Student: The target is a tail assembly chaperone from Micrococcaceae: MPVSKSRKGGRSTKKQYSFVKFEFEGFNDPFELPSFEQMPIGIIEAMEKGNISKIVGWLDSAGVDKSTLDDFRELSQEEVMPFTEAWGNGQPVGLGNSES

The starting binder is a nanobody: QVQLVESGGGSVQAGGSLRLSCAASGSISSIFFVGWYRQAPGKQRELVAAIIGPNRIVYADFVKGRFTISRDNAKNTVYLQMNSLKPEDTAVYYCKAVELDLSSGSTAYFYWGQGTQVTVSS

Here is the predicted structure of the unmutated complex.
């Protein structure tokens, strides 16, 4: 009897990201997010397709804390491009929080 | 609503250069993703190059350093400089932009230009 084994898929260990820190007008706290340089190809595809849930899921899995994600989800259309500019110019702060 | 207007297409001989422009008109307020796509007759539309946010740039493998995407924020325009053109680059080139509203309801908006023809003769 042939046995077809499916792949487990996915990484064997959690990937760690380099984080950047920046302030953004209208928010009380700075943002700490993974750098654009480490954005997976699958997330670039999500951005191209407007898949907001996948983008947020990536940030969550990368170790962005919940209060930062809540602030991220408050960004209006007019704020998104200036926000991405601040994100891309953020100051490196080392590896993100991958311990959970 | 926002409209994208491509320009700069035309006919060139192999080895030549063209610069395509994608200008936003109307009331676009931000463009966090802009990409160039192409479609040759009988083929699927494929990504050529994209800018995500301020600095993240991606190119399709077939570009091999011949094309450069760039953005002029003052003009709200994205360019595709195409050098060392080959007959295989003959296609209609399209600009795509994506805007996001992450607030209440979370919304994505997609904009396509009408396309500009690039023809490369051998």
């Amino acid at each position: 009897m042939p046995v077809s084994k499916s792949r487990k898929g996915g990484r064997s260990t959690k990937k760690q990201y380099s984080f950047v820190k920046f302030e953004f007008e209208g928010f009380n706290d700075p943002f700490e997010l993974p750098s654009f340089e480490q954005m997976p190809i699958g997330i670039i595809e999500a951005m191209e397709k407007g898949n907001i849930s996948k983008i947020v899921g990536w940030l969550d899995s990368a170790g962005v804390d919940k209060s930062t994600l809540d602030d991220f989800r408050e960004l209006s259309q007019e704020e998104v491009m200036p926000f991405t500019e601040a994100w891309g110019n953020g100051q490196p702060v080392g590896l993100g929080n991958s311990e959970s | 609503q926002v409209q994208l207007v491509e320009s700069g297409g035309g006919s060139v001989q192999a080895g030549g250069s063209l610069r395509l422009s994608c200008a936003a008109s109307g009331s676009i307020s931000s463009i966090f993703f802009v990409g160039w796509y192409r479609q040759a007759p009988g083929k699927q539309r494929e990504l050529v190059a994209a800018i995500i946010g301020p600095n993240r740039i991606v190119y399709a493998d077939f570009v091999k350093g011949r094309f450069t995407i760039s953005r002029d924020n003052a003009k709200n325009t994205v360019y595709l400089q195409m050098n060392s053109l080959k007959p295989e680059d003959t296609a209609v080139y399209y600009c795509k932009a994506v805007e996001l509203d992450l607030s209440s309801g979370s919304t994505a908006y997609f904009y396509w230009g009408q396309g500009t023809q690039v023809t490369v003769s051998s």

Where do they meet?

Tutor: On a mostly helical surface, where target I44, M47, I52, F72 and V80 offer hydrophobic contacts beside polar E48 and Q77. All three binder CDRs take part, along with framework Y37. Numbering is sequential, without an antibody scheme. Every structure and binding effect here is computed, not measured. Each trial is compared with the reference, the best design so far.

Student: What does S29L/L102T do?

Tutor: It is predicted to bind far worse, with no reliable pose. Binder S29 only grazes the target, but L102 in CDR3 nestles against target I52, F72, R73 and L75. Threonine may be too small and polar there.

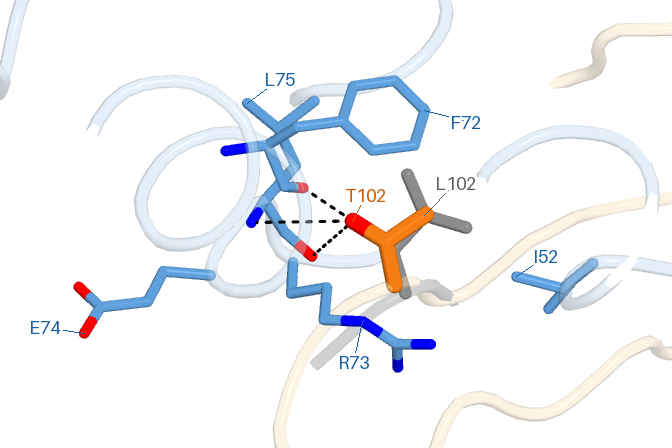
L102T beside target I52, F72 and L75, with the old side chain gray, the new orange and target residues blue. These views use one predicted model apiece and draw its polar contacts as dashes; some don't hold up in repeat predictions, and the text doesn't count them.

Student: And S30Q/F110A?

Tutor: The pair is predicted to diminish binding greatly, leaving the pose uncertain. In the reference, S30 in CDR1 hydrogen-bonds to target Q77's backbone, and F110 covers target K49 and G50. Losing that ring could matter, though neither replacement is isolated.

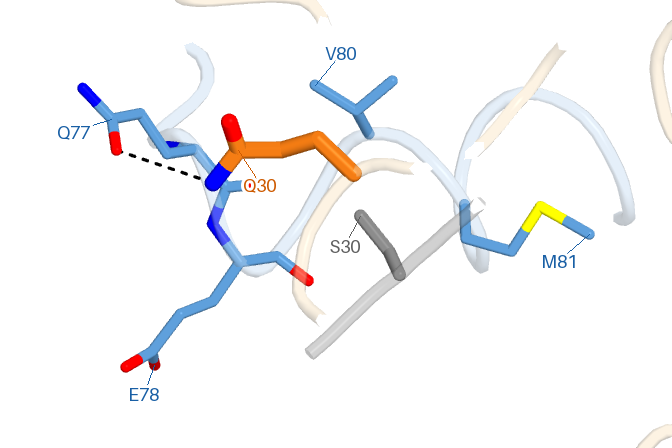
S30Q near target Q77 and M81.

Student: What about F32L/V34M/S106G?

Tutor: This is predicted to bind much worse, and no dependable complex emerges. Binder F32 ordinarily touches target M47 and V80, while S106 hydrogen-bonds to target R73. V34 has no steady target contact, so methionine might disturb the nanobody itself.

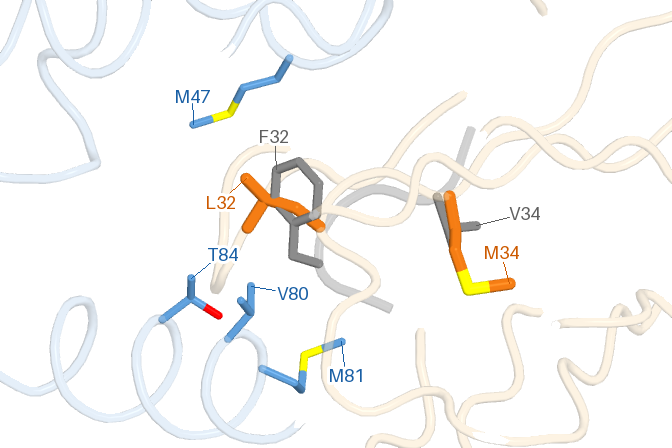
F32L/V34M with target M47 and V80.

Student: Suppose we take S30N/I31F/F32L?

Tutor: That is predicted to boost binding, and becomes the reference. Binder L32 retains the hydrophobic contacts with target M47 and V80, and L102 now reaches V80 too. N30 loses serine's hydrogen bond, and F31 merely brushes target M81, so the contacts explain little of the gain. F32L alone seems unlikely to explain the previous trial.

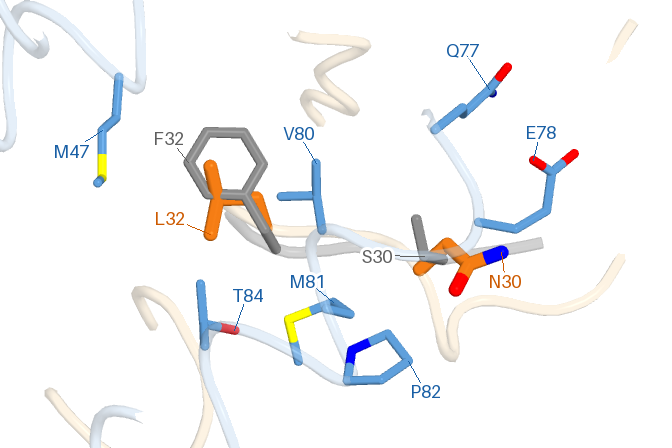
F32L and S30N near target M47, Q77, V80 and M81.

Student: How does S29G/Y109K fare?

Tutor: It is predicted to bind far worse, without a trustworthy pose. Lysine removes the binder ring lying against target Q77, while glycine may loosen CDR1 at a position that hardly meets the target.

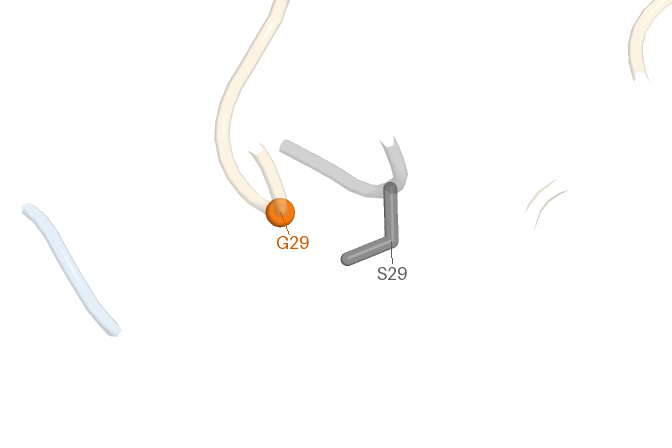
S29G, with no target residue close enough to draw.

Student: And F33Y/V98R?

Tutor: They are predicted to diminish binding sharply, and the placement becomes unreliable. Both original residues rest against target E48. Arginine might seem suited to glutamate, but binder Y37 and K96 already engage it, so crowding is plausible.

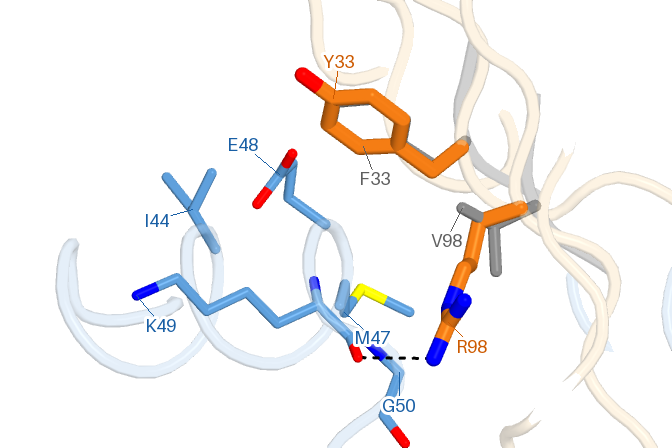
F33Y/V98R around target E48.

Student: What happens with P54A/L102S?

Tutor: The design is predicted to bind much worse, with no settled pose. Binder P54 in CDR2 contacts target T84 and E85; alanine is smaller and less rigid. Serine at 102 probably leaves the hydrophobic pocket around target F72 underfilled.

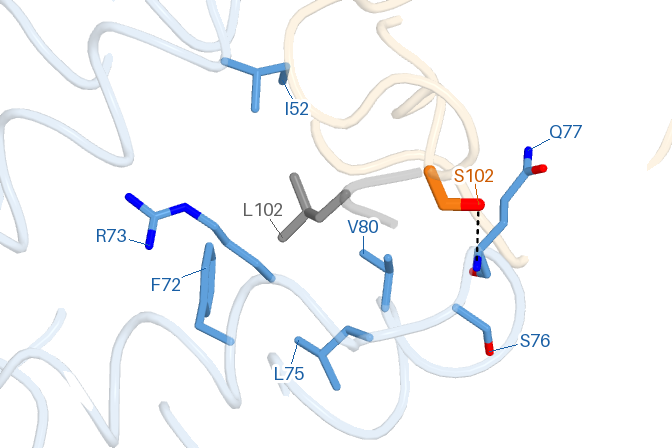
L102S facing target I52, F72, L75 and V80.

Student: And N30R/R56F/L102S?

Tutor: This trio is predicted to diminish binding greatly, again without a credible pose. Binder N30 is peripheral, but R56 hydrogen-bonds to the backbone of target F36, E37 and M39, which phenylalanine's ring cannot do. The recurring L102S prevents blaming R56F alone.

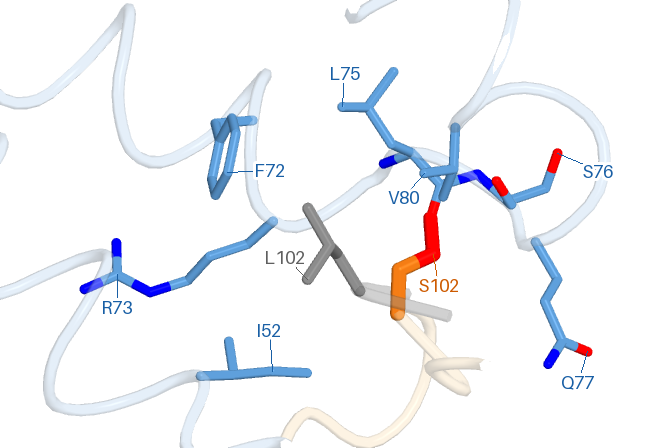
L102S amid target I52, F72, R73 and L75.

Student: What about K96R/A108S?

Tutor: It is predicted to bind far worse. Binder R96 keeps lysine's salt bridge and backbone hydrogen bond with target E48, and S108 gains a hydrogen bond to target G50's backbone. However, binder L102 loses its backbone bond to target L75 and its contact with R73, while D101 leaves target S76. CDR3 may shift, costing more than it gains.

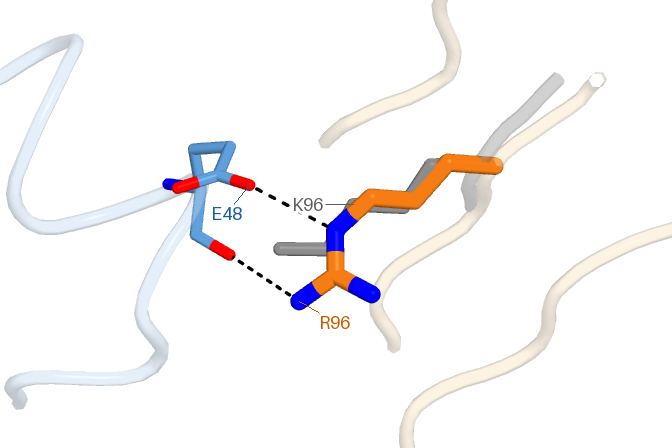
K96R beside target E48.

Student: How about L32D/Y109W?

Tutor: This pair is predicted to bind better and becomes the reference. Binder D32 keeps target V80 but loses M47, which binder I52 picks up, and P54 gains target M81. W109 stays against target Q77, perhaps helped by its broader ring. Binder L100 and A108 lose contact with target I52 and G50, respectively. The contacts do not explain why aspartate is tolerated beside valine, and neither replacement earns sole credit.

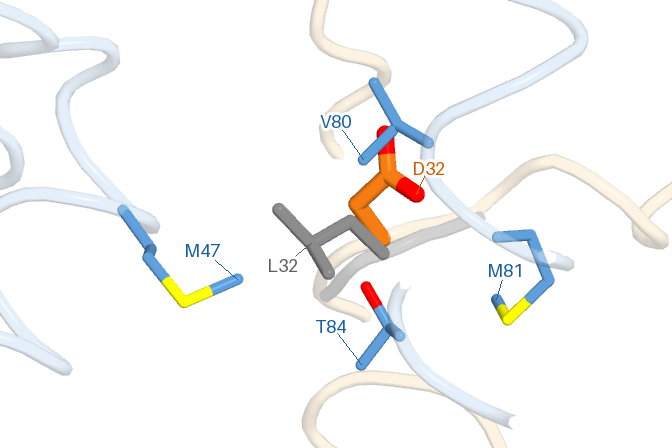
L32D near target M47, V80 and M81.

Student: What does R56Q/V98T/S103A do?

Tutor: It is predicted to diminish binding severely, leaving no convincing pose. Glutamine may fall short of the target F36 and M39 backbone that R56 reaches. Threonine adds polarity against target E48, and alanine removes a hydroxyl beside target E74.

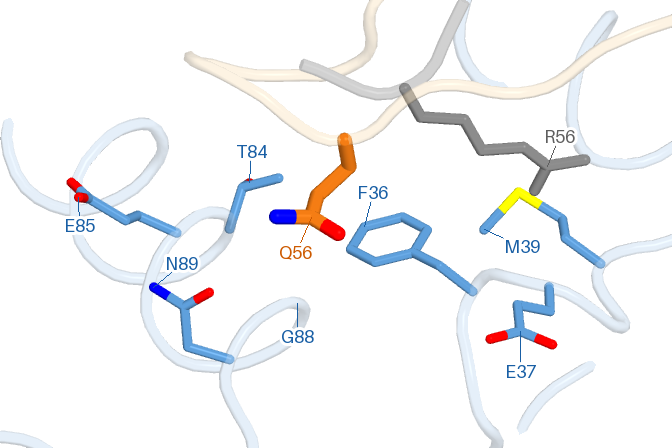
R56Q near target F36, E37 and M39.

Student: And S103A/T107S?

Tutor: That too is predicted to bind far worse. Binder S103 touches target E74 and forms a backbone hydrogen bond with L75, whereas A103 only skims them. Position 107 is marginal before and after. Serine at 103 may help shape the loop for backbone pairing.

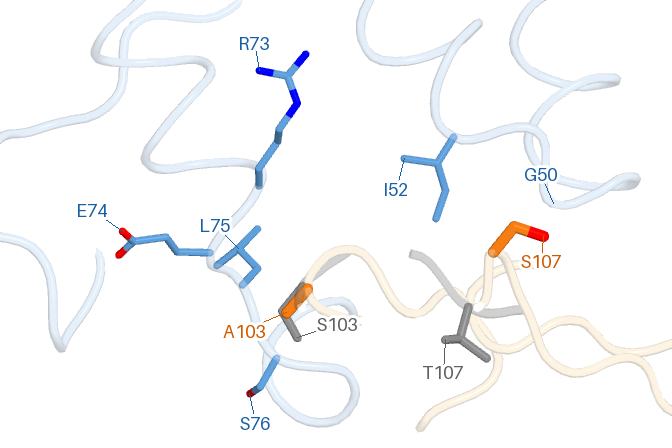
S103A/T107S near target I52, R73, E74 and L75.

Student: What about I52L/V98I?

Tutor: These are predicted to diminish binding greatly, with the pose in doubt. Binder I52 fits against target F36, I44 and M47, and V98 against E48. Both replacements stay hydrophobic, suggesting that branching or size matters.

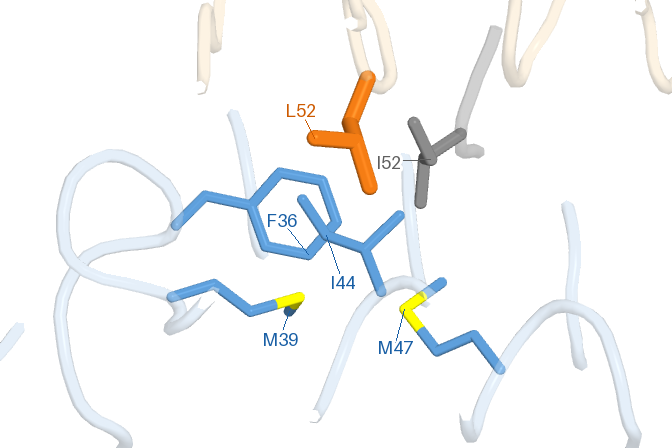
Binder I52L beside target F36, I44 and M47.

Student: And V58G/L100E/S106Y?

Tutor: The result is predicted to bind much worse and has no reliable placement. Glutamate puts charge where binder L100 meets target M47, and tyrosine may crowd the spot where S106 meets target I52 and R73. V58 only grazes target I44.

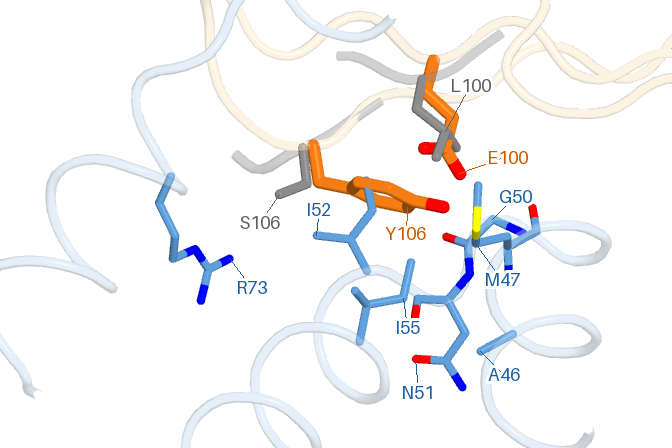
S106Y and L100E laid onto the earlier design's pose, near target M47, I52 and R73.

Student: How does N30A/S103E fare?

Tutor: It is predicted to diminish binding sharply, with no firm pose. Binder N30 makes little contact, but glutamate at 103 would sit beside target E74, possibly repelling it and upsetting the backbone pairing with L75.

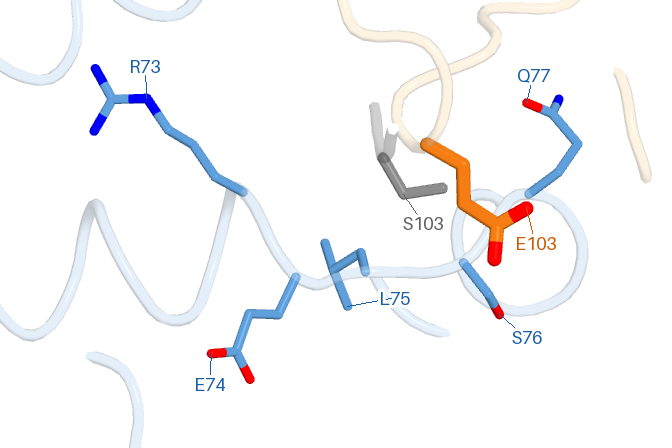
S103E near target R73, E74 and L75.

Student: What about L102F/S106G?

Tutor: This is predicted to boost binding and becomes the reference. Binder F102 keeps leucine's contacts and backbone bond, adding target I55 and R73; the ring plausibly fills the pocket more fully. G106 gives up serine's bond to R73 and scarcely meets target I52. Meanwhile binder L100 regains target I52, A108 regains G50, and D101 hydrogen-bonds to target Q77's backbone. The replacements share the credit.

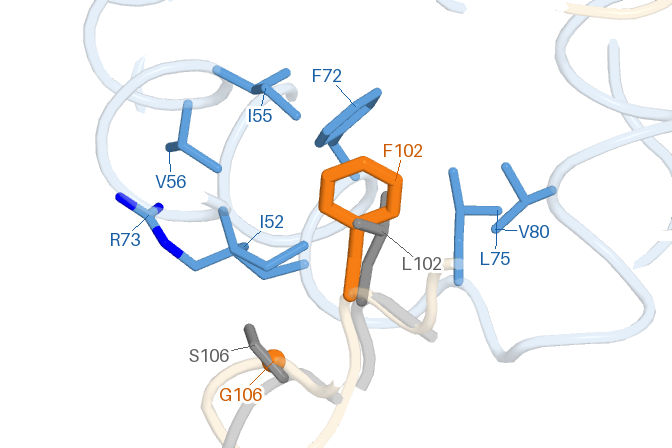
L102F/S106G with target I52, I55, F72, R73, L75 and V80.

Student: Which design is best overall?

Tutor: That one, carrying S30N/I31F/F32D/L102F/S106G/Y109W. It is predicted to bind far better than the start, with a confidently modelled interface: QVQLVESGGGSVQAGGSLRLSCAASGSISNFDFVGWYRQAPGKQRELVAAIIGPNRIVYADFVKGRFTISRDNAKNTVYLQMNSLKPEDTAVYYCKAVELDFSSGGTAWFYWGQGTQVTVSS

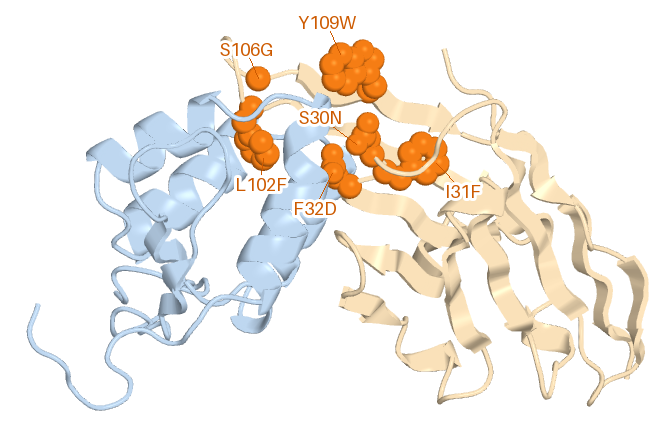
The final complex, with the target pale blue, the binder pale orange and side chains differing from the start as orange spheres.

Student: So what does this target want?

Tutor: The predictions favor a large hydrophobe at binder 102, filling the pocket of target I52, I55, F72, L75 and V80, with serine at 103 supporting backbone pairing. They favor keeping binder F33, Y37, K96 and V98 around target E48, R56 reaching the backbone of target F36 and M39, and hydrophobic I52 and L100 against target M47. Binder P54 and aromatics at 109 and 110 complete the interface, while 30 to 32 and 106 tolerate some change.

They disfavor small polar residues at 102, alanine or glutamate at 103, and even conservative changes around target E48. Since every trial combines replacements, these preferences remain inferences.